A serine on one helix of the target, a bacterial RidA family protein, lay where all three binding loops (CDRs) of the starting nanobody met. Every structure and outcome described here was computed, and none was measured in the laboratory.

Target sequence: MKVLPYSPYILKGNILFISGQLGINENNEIVSDDATEQFKQALKNLNNILLSTGFSKEDIVKTTIFITDESYFSQINEEFSKFFDNHKPTRTTIIVKALPKSAKVEIEAIAIK

Starting nanobody: EVQLVESGGGLVQAGGSLRLSCAASGSRSIVYARRWYRQAPGKQRELVASIFNDGRIRYVDSVKGRFTISRDNAENTLYLQMNSLKPEDTAVYYCWDIRLGNVFKEYWGQGTQVTVSS

Structure prediction before any mutation:
Amino acid sequence: MKVLPYSPYILKGNILFISGQLGINENNEIVSDDATEQFKQALKNLNNILLSTGFSKEDIVKTTIFITDESYFSQINEEFSKFFDNHKPTRTTIIVKALPKSAKVEIEAIAIK
Amino acid sequence: EVQLVESGGGLVQAGGSLRLSCAASGSRSIVYARRWYRQAPGKQRELVASIFNDGRIRYVDSVKGRFTISRDNAENTLYLQMNSLKPEDTAVYYCWDIRLGNVFKEYWGQGTQVTVSS
């Protein structure tokens, strides 16, 4: 496994900075060609970082979502809403030319306790 | 392959003590957090105690002052010392940890039964 020049997260005091999460599995493979399935997996990977640090979804105050096609927007909204339930973090959504590993979606977050 | 194996459960009278152990094997991945969960019959699995890689420790209110979570990194073992046990502590107790490979992945033990008689 190659050592990466960045951390999956940094916890500084009560502020948790979470690196962008792709829809990859434990074998570092994009789980599906479908953007919605990629986003579900990215949210799962994000949640596991929350679990590893003792934070919860309700602690997330900022999200940034990168998508490669605006046609994904409505399905992204649906899954985002399901994941956060009654919590509504701030969000920026950006349409980008490309993402690493030819992913269709990526999400980063900041959480505060 | 990561394996978590709990031990130390059993039958004990109210007011008694038990010490649970969880031995981990199968990987050199860094463990970021370790937890004990429990599940009483007909109830949802609930968090009991957490210990994080940075040394933070958390307990659910119902066990504070009675239970102590600890770890032995050299033995790759997690412990739960349970004192002043009550019938409501009766449950299957599960060991859990979370590790970073290509992604963070959680791992579960198979559980050990703790029964506290009144």
């Amino acid at each position: 496994m190659k050592v990466l020049p960045y951390s999956p997260y940094i916890l500084k005091g009560n502020i948790l900075f979470i690196s962008g999460q792709l829809g990859i599995n434990e074998n570092n493979e994009i789980v599906s060609d479908d953007a919605t399935e990629q986003f579900k997996q990215a949210l799962k990977n994000l949640n596991n970082i929350l679990l590893s640090t003792g934070f919860s979804k309700e602690d997330i105050v900022k999200t940034t979502i990168f998508i490669t096609d605006e046609s994904y927007f409505s399905q992204i909204n649906e899954e985002f809403s399901k994941f956060f339930d009654n919590h509504k973090p701030t969000r920026t959504t950006i349409i980008v030319k490309a993402l690493p590993k030819s992913a269709k979606v990526e999400i980063e977050a900041i959480a505060i306790k | 392959e990561v394996q978590l194996v709990e031990s130390g459960g059993g039958l004990v009278q109210a007011g008694g003590s038990l010490r649970l152990s969880c031995a981990a094997s199968g990987s050199r991945s860094i463990v970021y957090a370790r937890r004990w969960y429990r599940q009483a019959p007909g109830k949802q699995r609930e968090l009991v105690a957490s210990i994080f890689n940075d040394g933070r420790i958390r307990y659910v209110d119902s066990v504070k002052g009675r239970f102590t979570i600890s770890r032995d990194n050299a033995e790759n073992t997690l412990y739960l010392q349970m004192n002043s046990l009550k019938p409501e502590d009766t449950a299957v107790y599960y060991c859990w940890d979370i590790r970073l490979g290509n992604v963070f992945k959680e791992y579960w033990g198979q559980g050990t039964q703790v029964t506290v008689s009144s």

That serine, Ser52, touched the binder's Ala33 in CDR1, Phe52 in CDR2, and Ile98 and Phe104 in CDR3. Further along the site, binder Val103 lay against the target loop from Ile24 to Glu26, and Lys105 formed a salt bridge with that glutamate. Each mutant was built on the best design so far, called the incumbent, and compared with it.

## Mutant 1: position 104

With F104Y in CDR3, the nanobody was predicted to bind far worse. Phe104 had nestled among the target's Pro8, Tyr9, Asn48, Ile49 and Ser52, its backbone hydrogen-bonded to Asn48. The mutant could not be placed reliably on the target. Tyrosine adds only a hydroxyl, so the pocket may have lacked room or a polar partner for it.

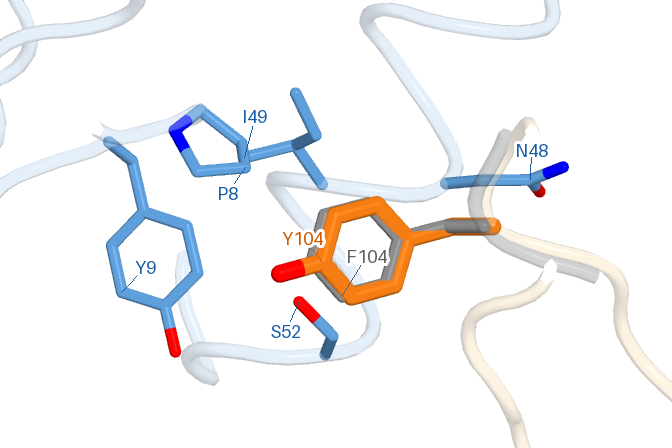
F104Y, with the old side chain in gray, the new one in orange, and target Pro8, Tyr9, Asn48, Ile49 and Ser52 in blue. Throughout, dashed lines are the polar contacts of just the one model drawn; the text counts only contacts that most of the models share.

## Mutant 2: positions 52, 54 and 100

Predicted affinity fell sharply with F52Y and D54S in CDR2 and L100V in CDR3. Binder Phe52 had covered target Ser52, Thr53 and Gly54, Asp54 had grazed target Leu11, and Leu100 had rested on target Pro8. No dependable complex emerged, and the loss could not be assigned to one replacement.

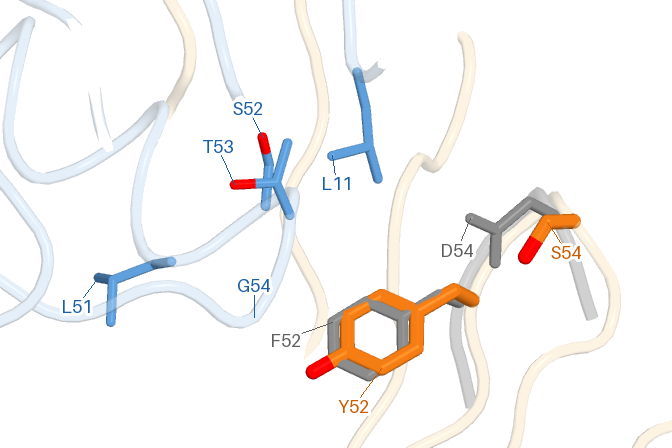
F52Y and D54S beside target Leu11 and Leu51 through Gly54.

## Mutant 3: position 35

R35F in CDR1 ranked far lower. The arginine had leaned on target Leu51 and hydrogen-bonded to its backbone. A phenyl ring cannot donate such a bond, which may explain why no convincing binding mode was found.

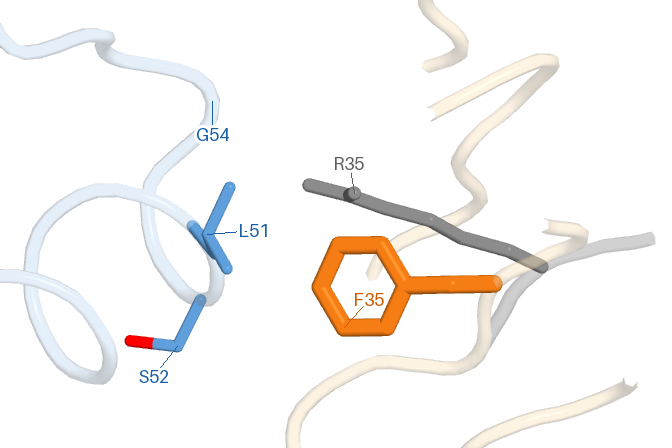
R35F near target Leu51, Ser52 and Gly54.

## Mutant 4: position 28

R28N in CDR1 left predicted affinity about the same. Neither side chain kept in touch with the target, so the lost charge apparently mattered little. The starting design remained the incumbent.

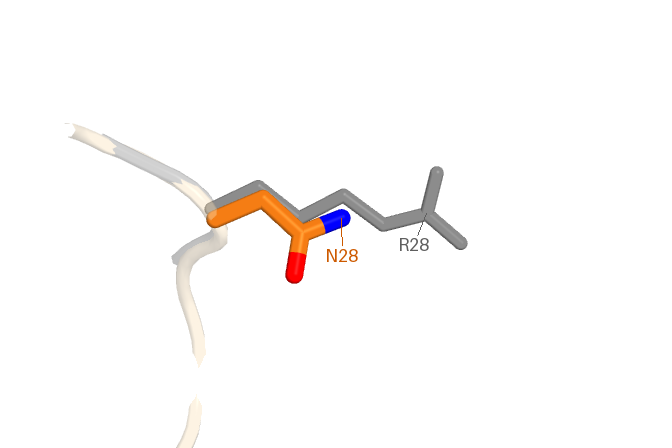
R28N, with no target residue near enough to draw.

## Mutant 5: positions 32 and 104

Together, Y32L in CDR1 and F104H were expected to reduce affinity greatly. Binder position 32 shifted from target Tyr9 to Ser52. His104 kept the backbone bond to target Asn48 but packed only against Ile49, suggesting that a smaller, more polar ring filled the pocket poorly, though either replacement could have been responsible. Elsewhere, binder Leu100 reached target Met1, and Asn102 stopped packing against target Glu26.

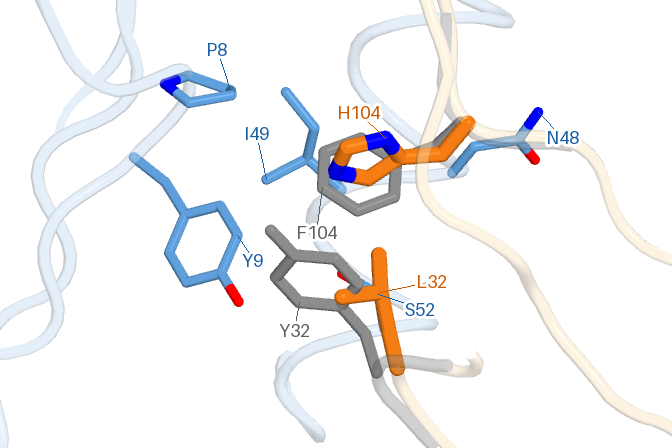
F104H and Y32L with target Pro8, Tyr9, Asn48, Ile49 and Ser52.

## Mutant 6: positions 52 and 56

The CDR2 pair F52N and R56Q was predicted to bind much worse. Where the phenylalanine had covered the end of the target helix, asparagine merely brushed Ser52. Glutamine lost the hydrogen bond from binder Arg56 to the backbone of target Thr53. Both new side chains may have been too short.

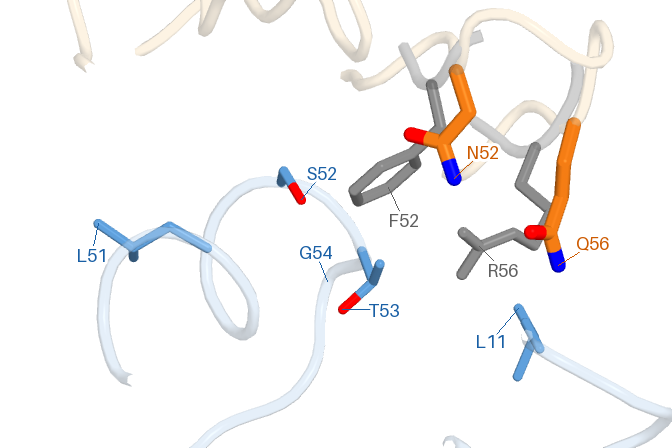
F52N and R56Q facing target Leu11 and Leu51 through Gly54.

## Mutant 7: position 101

G101L in CDR3 ranked level with the incumbent and was not kept. The glycine had skimmed target Met1, whereas leucine lay against target Glu26. A greasy side chain probably gained little from touching a charged one.

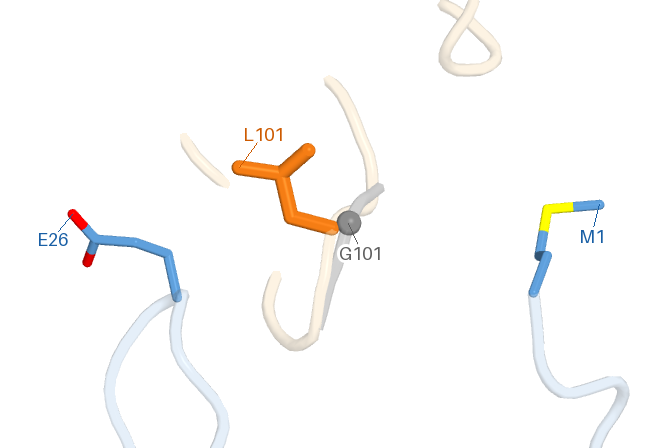
G101L with target Met1 and Glu26.

## Mutant 8: positions 35, 98 and 102

Combining R35E, I98T and N102G made predicted affinity fall steeply. Binder Arg35 and Asn102 had hydrogen-bonded to the target backbone at Leu51 and Glu26 respectively, while Ile98 had pressed against target Asn48 and Ser52. Removing side-chain donors and hydrophobic bulk together plausibly cost too much, but the mutant's placement was too uncertain to tell.

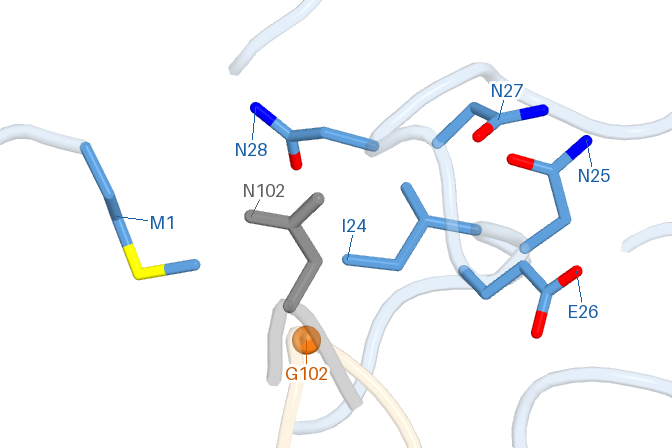
N102G laid onto the incumbent's pose, beside target Met1 and Ile24 through Asn28.

## Mutant 9: position 29

With S29L in CDR1, the nanobody was predicted to bind better. Neither serine nor leucine made a lasting contact with the target, so the contacts did not explain the gain. This mutant became the incumbent.

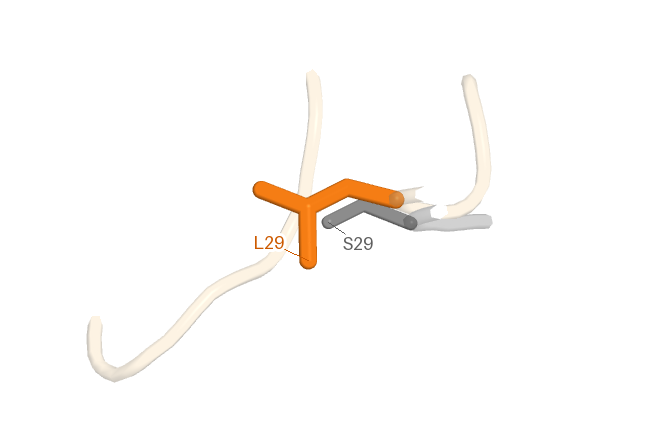
S29L, with no target residue close enough to show.

## Mutant 10: positions 52, 96 and 104

The mutant carrying F52Y, W96Y and F104I ranked far lower. It had no trustworthy bound arrangement. Trp96 in CDR3 had rested on target Leu51, so aromatic contacts along the helix, at its end and in the pocket were all altered at once, and their effects could not be separated.

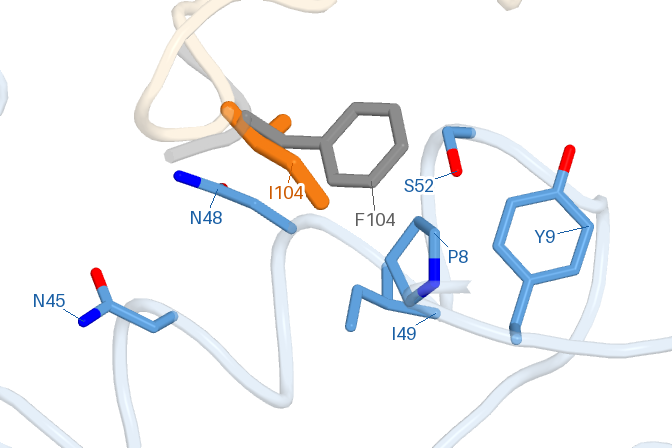
F104I laid onto the incumbent's pose, among target Pro8, Tyr9, Asn45, Asn48, Ile49 and Ser52.

## Mutant 11: position 104

F104I alone was expected to reduce affinity severely. Isoleucine still touched target Pro8, Tyr9 and Asn48 and kept the backbone bond, but no longer reached Ile49 or Ser52. Binder Ala33 and Val103 lost target Ser52 and Asn45 respectively, while Tyr32 gained Ser52 and Ile98 gained Leu51. Hydrophobicity seemed insufficient without the reach and flat shape of the ring.

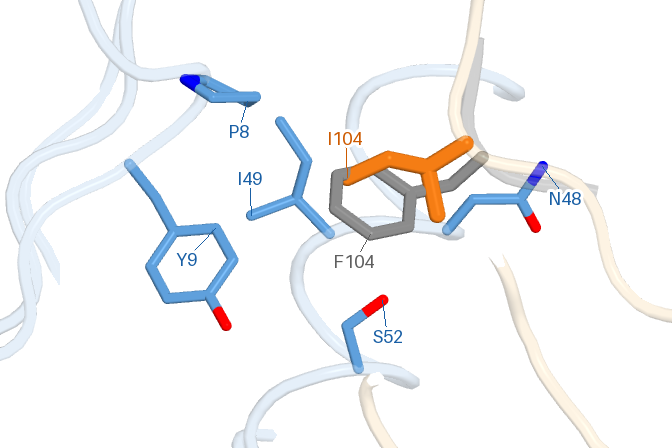
F104I among target Pro8, Tyr9, Asn48, Ile49 and Ser52.

## Mutant 12: positions 56 and 104

R56I with F104Y was predicted to bind far worse. The complex could not be modelled with confidence. An isoleucine side chain cannot reproduce the arginine's bond to target Thr53, but F104Y had already been damaging alone, so the cost of R56I stayed unknown.

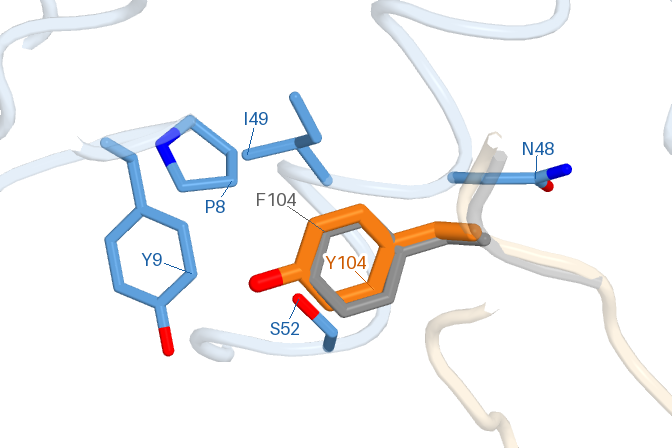
F104Y surrounded by target Pro8, Tyr9, Asn48, Ile49 and Ser52.

## Mutant 13: position 98

Predicted affinity fell heavily with I98P. The isoleucine had lain across target Asn48 and Ser52, and the mutant found no clear position on the target. Proline restricts the backbone and lacks an amide hydrogen, so it may have distorted CDR3 as well as weakening that packing.

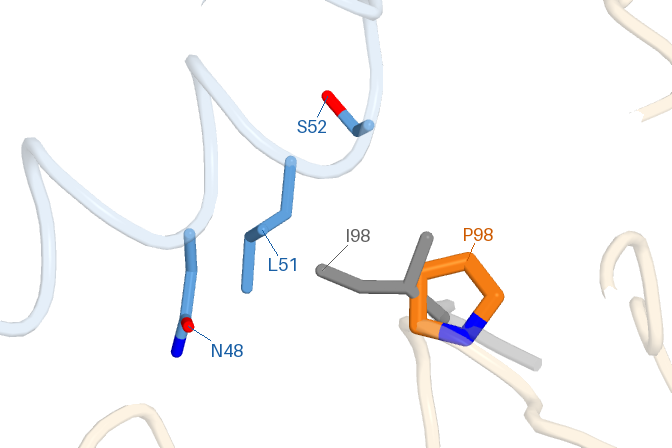
I98P laid onto the incumbent's pose, near target Asn48, Leu51 and Ser52.

## Mutant 14: positions 56, 104 and 106

R56P, F104L and E106A together ranked much lower. No reliable complex was obtained. Binder Glu106 had only grazed target Asn48 and Leu51, whereas Arg56 had supplied a hydrogen bond and Phe104 a pocket-filling ring. Those losses were plausible causes, though neither was isolated here.

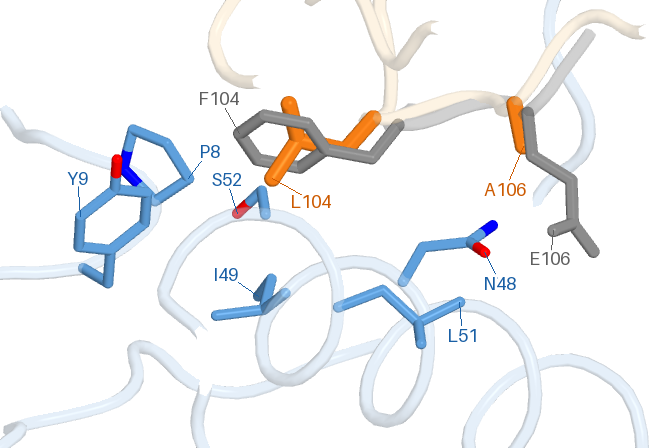
F104L and E106A with target Pro8, Tyr9, Asn48, Ile49, Leu51 and Ser52.

## Mutant 15: positions 28, 102 and 106

The combination of R28N, N102Y and E106Q was expected to enhance affinity. In CDR3, Tyr102 gave up the hydrogen bond to the target's Glu26 backbone but spread further, touching target Met1 and Asn27 as well as Glu26 and Asn28. Gln106, whose amide can donate a hydrogen bond as glutamate cannot, bonded to target Asn48 and settled against Leu51.

Binder position 28 still made no stable contact. Since R28N alone had been neutral, the CDR3 pair probably supplied the gain, in unknown shares. All three replacements were carried forward.

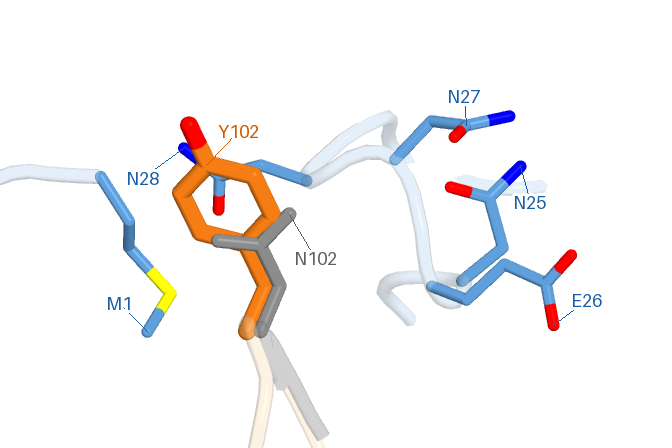
N102Y against target Met1 and Asn25 through Asn28.

## Mutant 16: positions 53 and 100

With N53I in CDR2 and L100K in CDR3, predicted affinity rose. Binder Ile53 lightly touched target Tyr9, where asparagine had made no persistent contact. Lys100 preserved the packing against target Pro8, presumably through its hydrocarbon stem. These small differences did not clearly explain the result. Both replacements joined the incumbent.

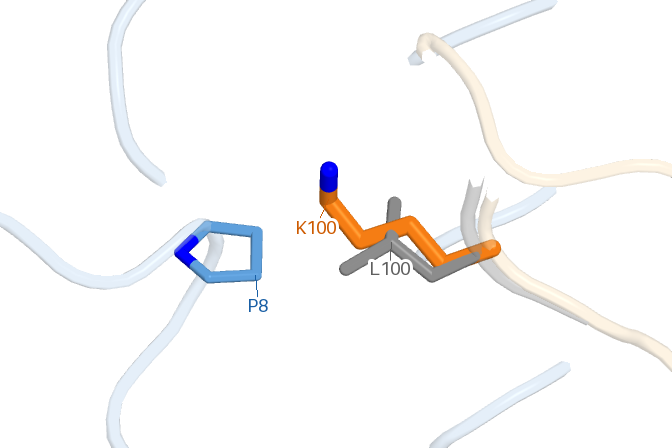
L100K beside target Pro8.

## Mutant 17: position 52

F52W was predicted to bind worse and was dropped. Tryptophan retained target Thr53 and Gly54 and added a hydrogen bond to the Leu51 backbone. However, both it and binder Ala33 lost target Ser52, which binder Tyr32 now touched. The larger ring may have disturbed the fit by more than the new bond repaid.

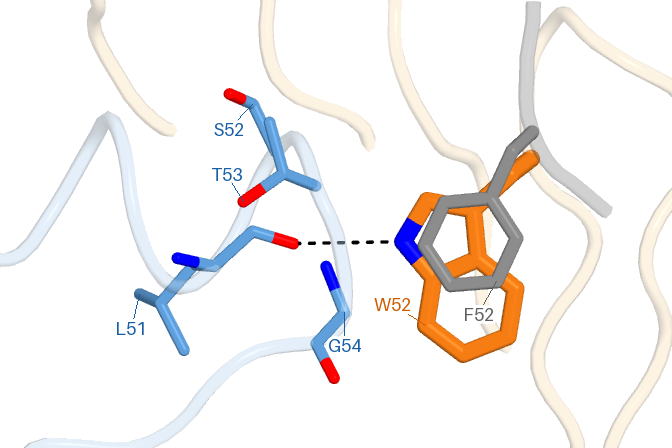
F52W over target Leu51, Ser52, Thr53 and Gly54.

## What the predictions favored

The best design was mutant 16, which carried R28N, S29L, N53I, L100K, N102Y and E106Q. It ranked far higher than the start, and its interface was modelled with confidence.

Final nanobody: EVQLVESGGGLVQAGGSLRLSCAASGSNLIVYARRWYRQAPGKQRELVASIFIDGRIRYVDSVKGRFTISRDNAENTLYLQMNSLKPEDTAVYYCWDIRKGYVFKQYWGQGTQVTVSS

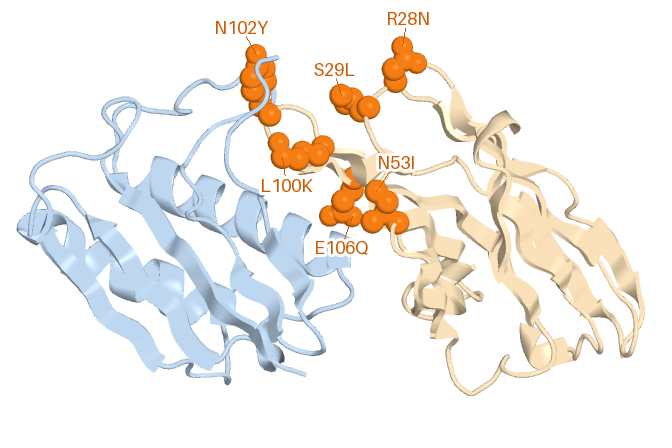
The final complex, with the target pale blue, the binder pale orange and the side chains that differ from the start as orange spheres.

Against this target, the predictions favored phenylalanine at binder position 104, between target Tyr9 and the helix, and at position 52, over the helix end. They favored keeping Ile98 against the helix and hydrogen-bond donors facing its backbone, namely Arg35 and, less certainly, Arg56. Binder Val103 and Lys105 held the target loop around Glu26 but were never varied.

Predicted gains came around that core, from a broad aromatic at 102 together with a neutral amide at 106, from Ile53 paired with Lys100, and from Leu29 for reasons unseen. The changes to avoid were a hydroxyl or a smaller side chain at 104, proline at 98, loss of the arginine at 35, and a bulkier ring at 52.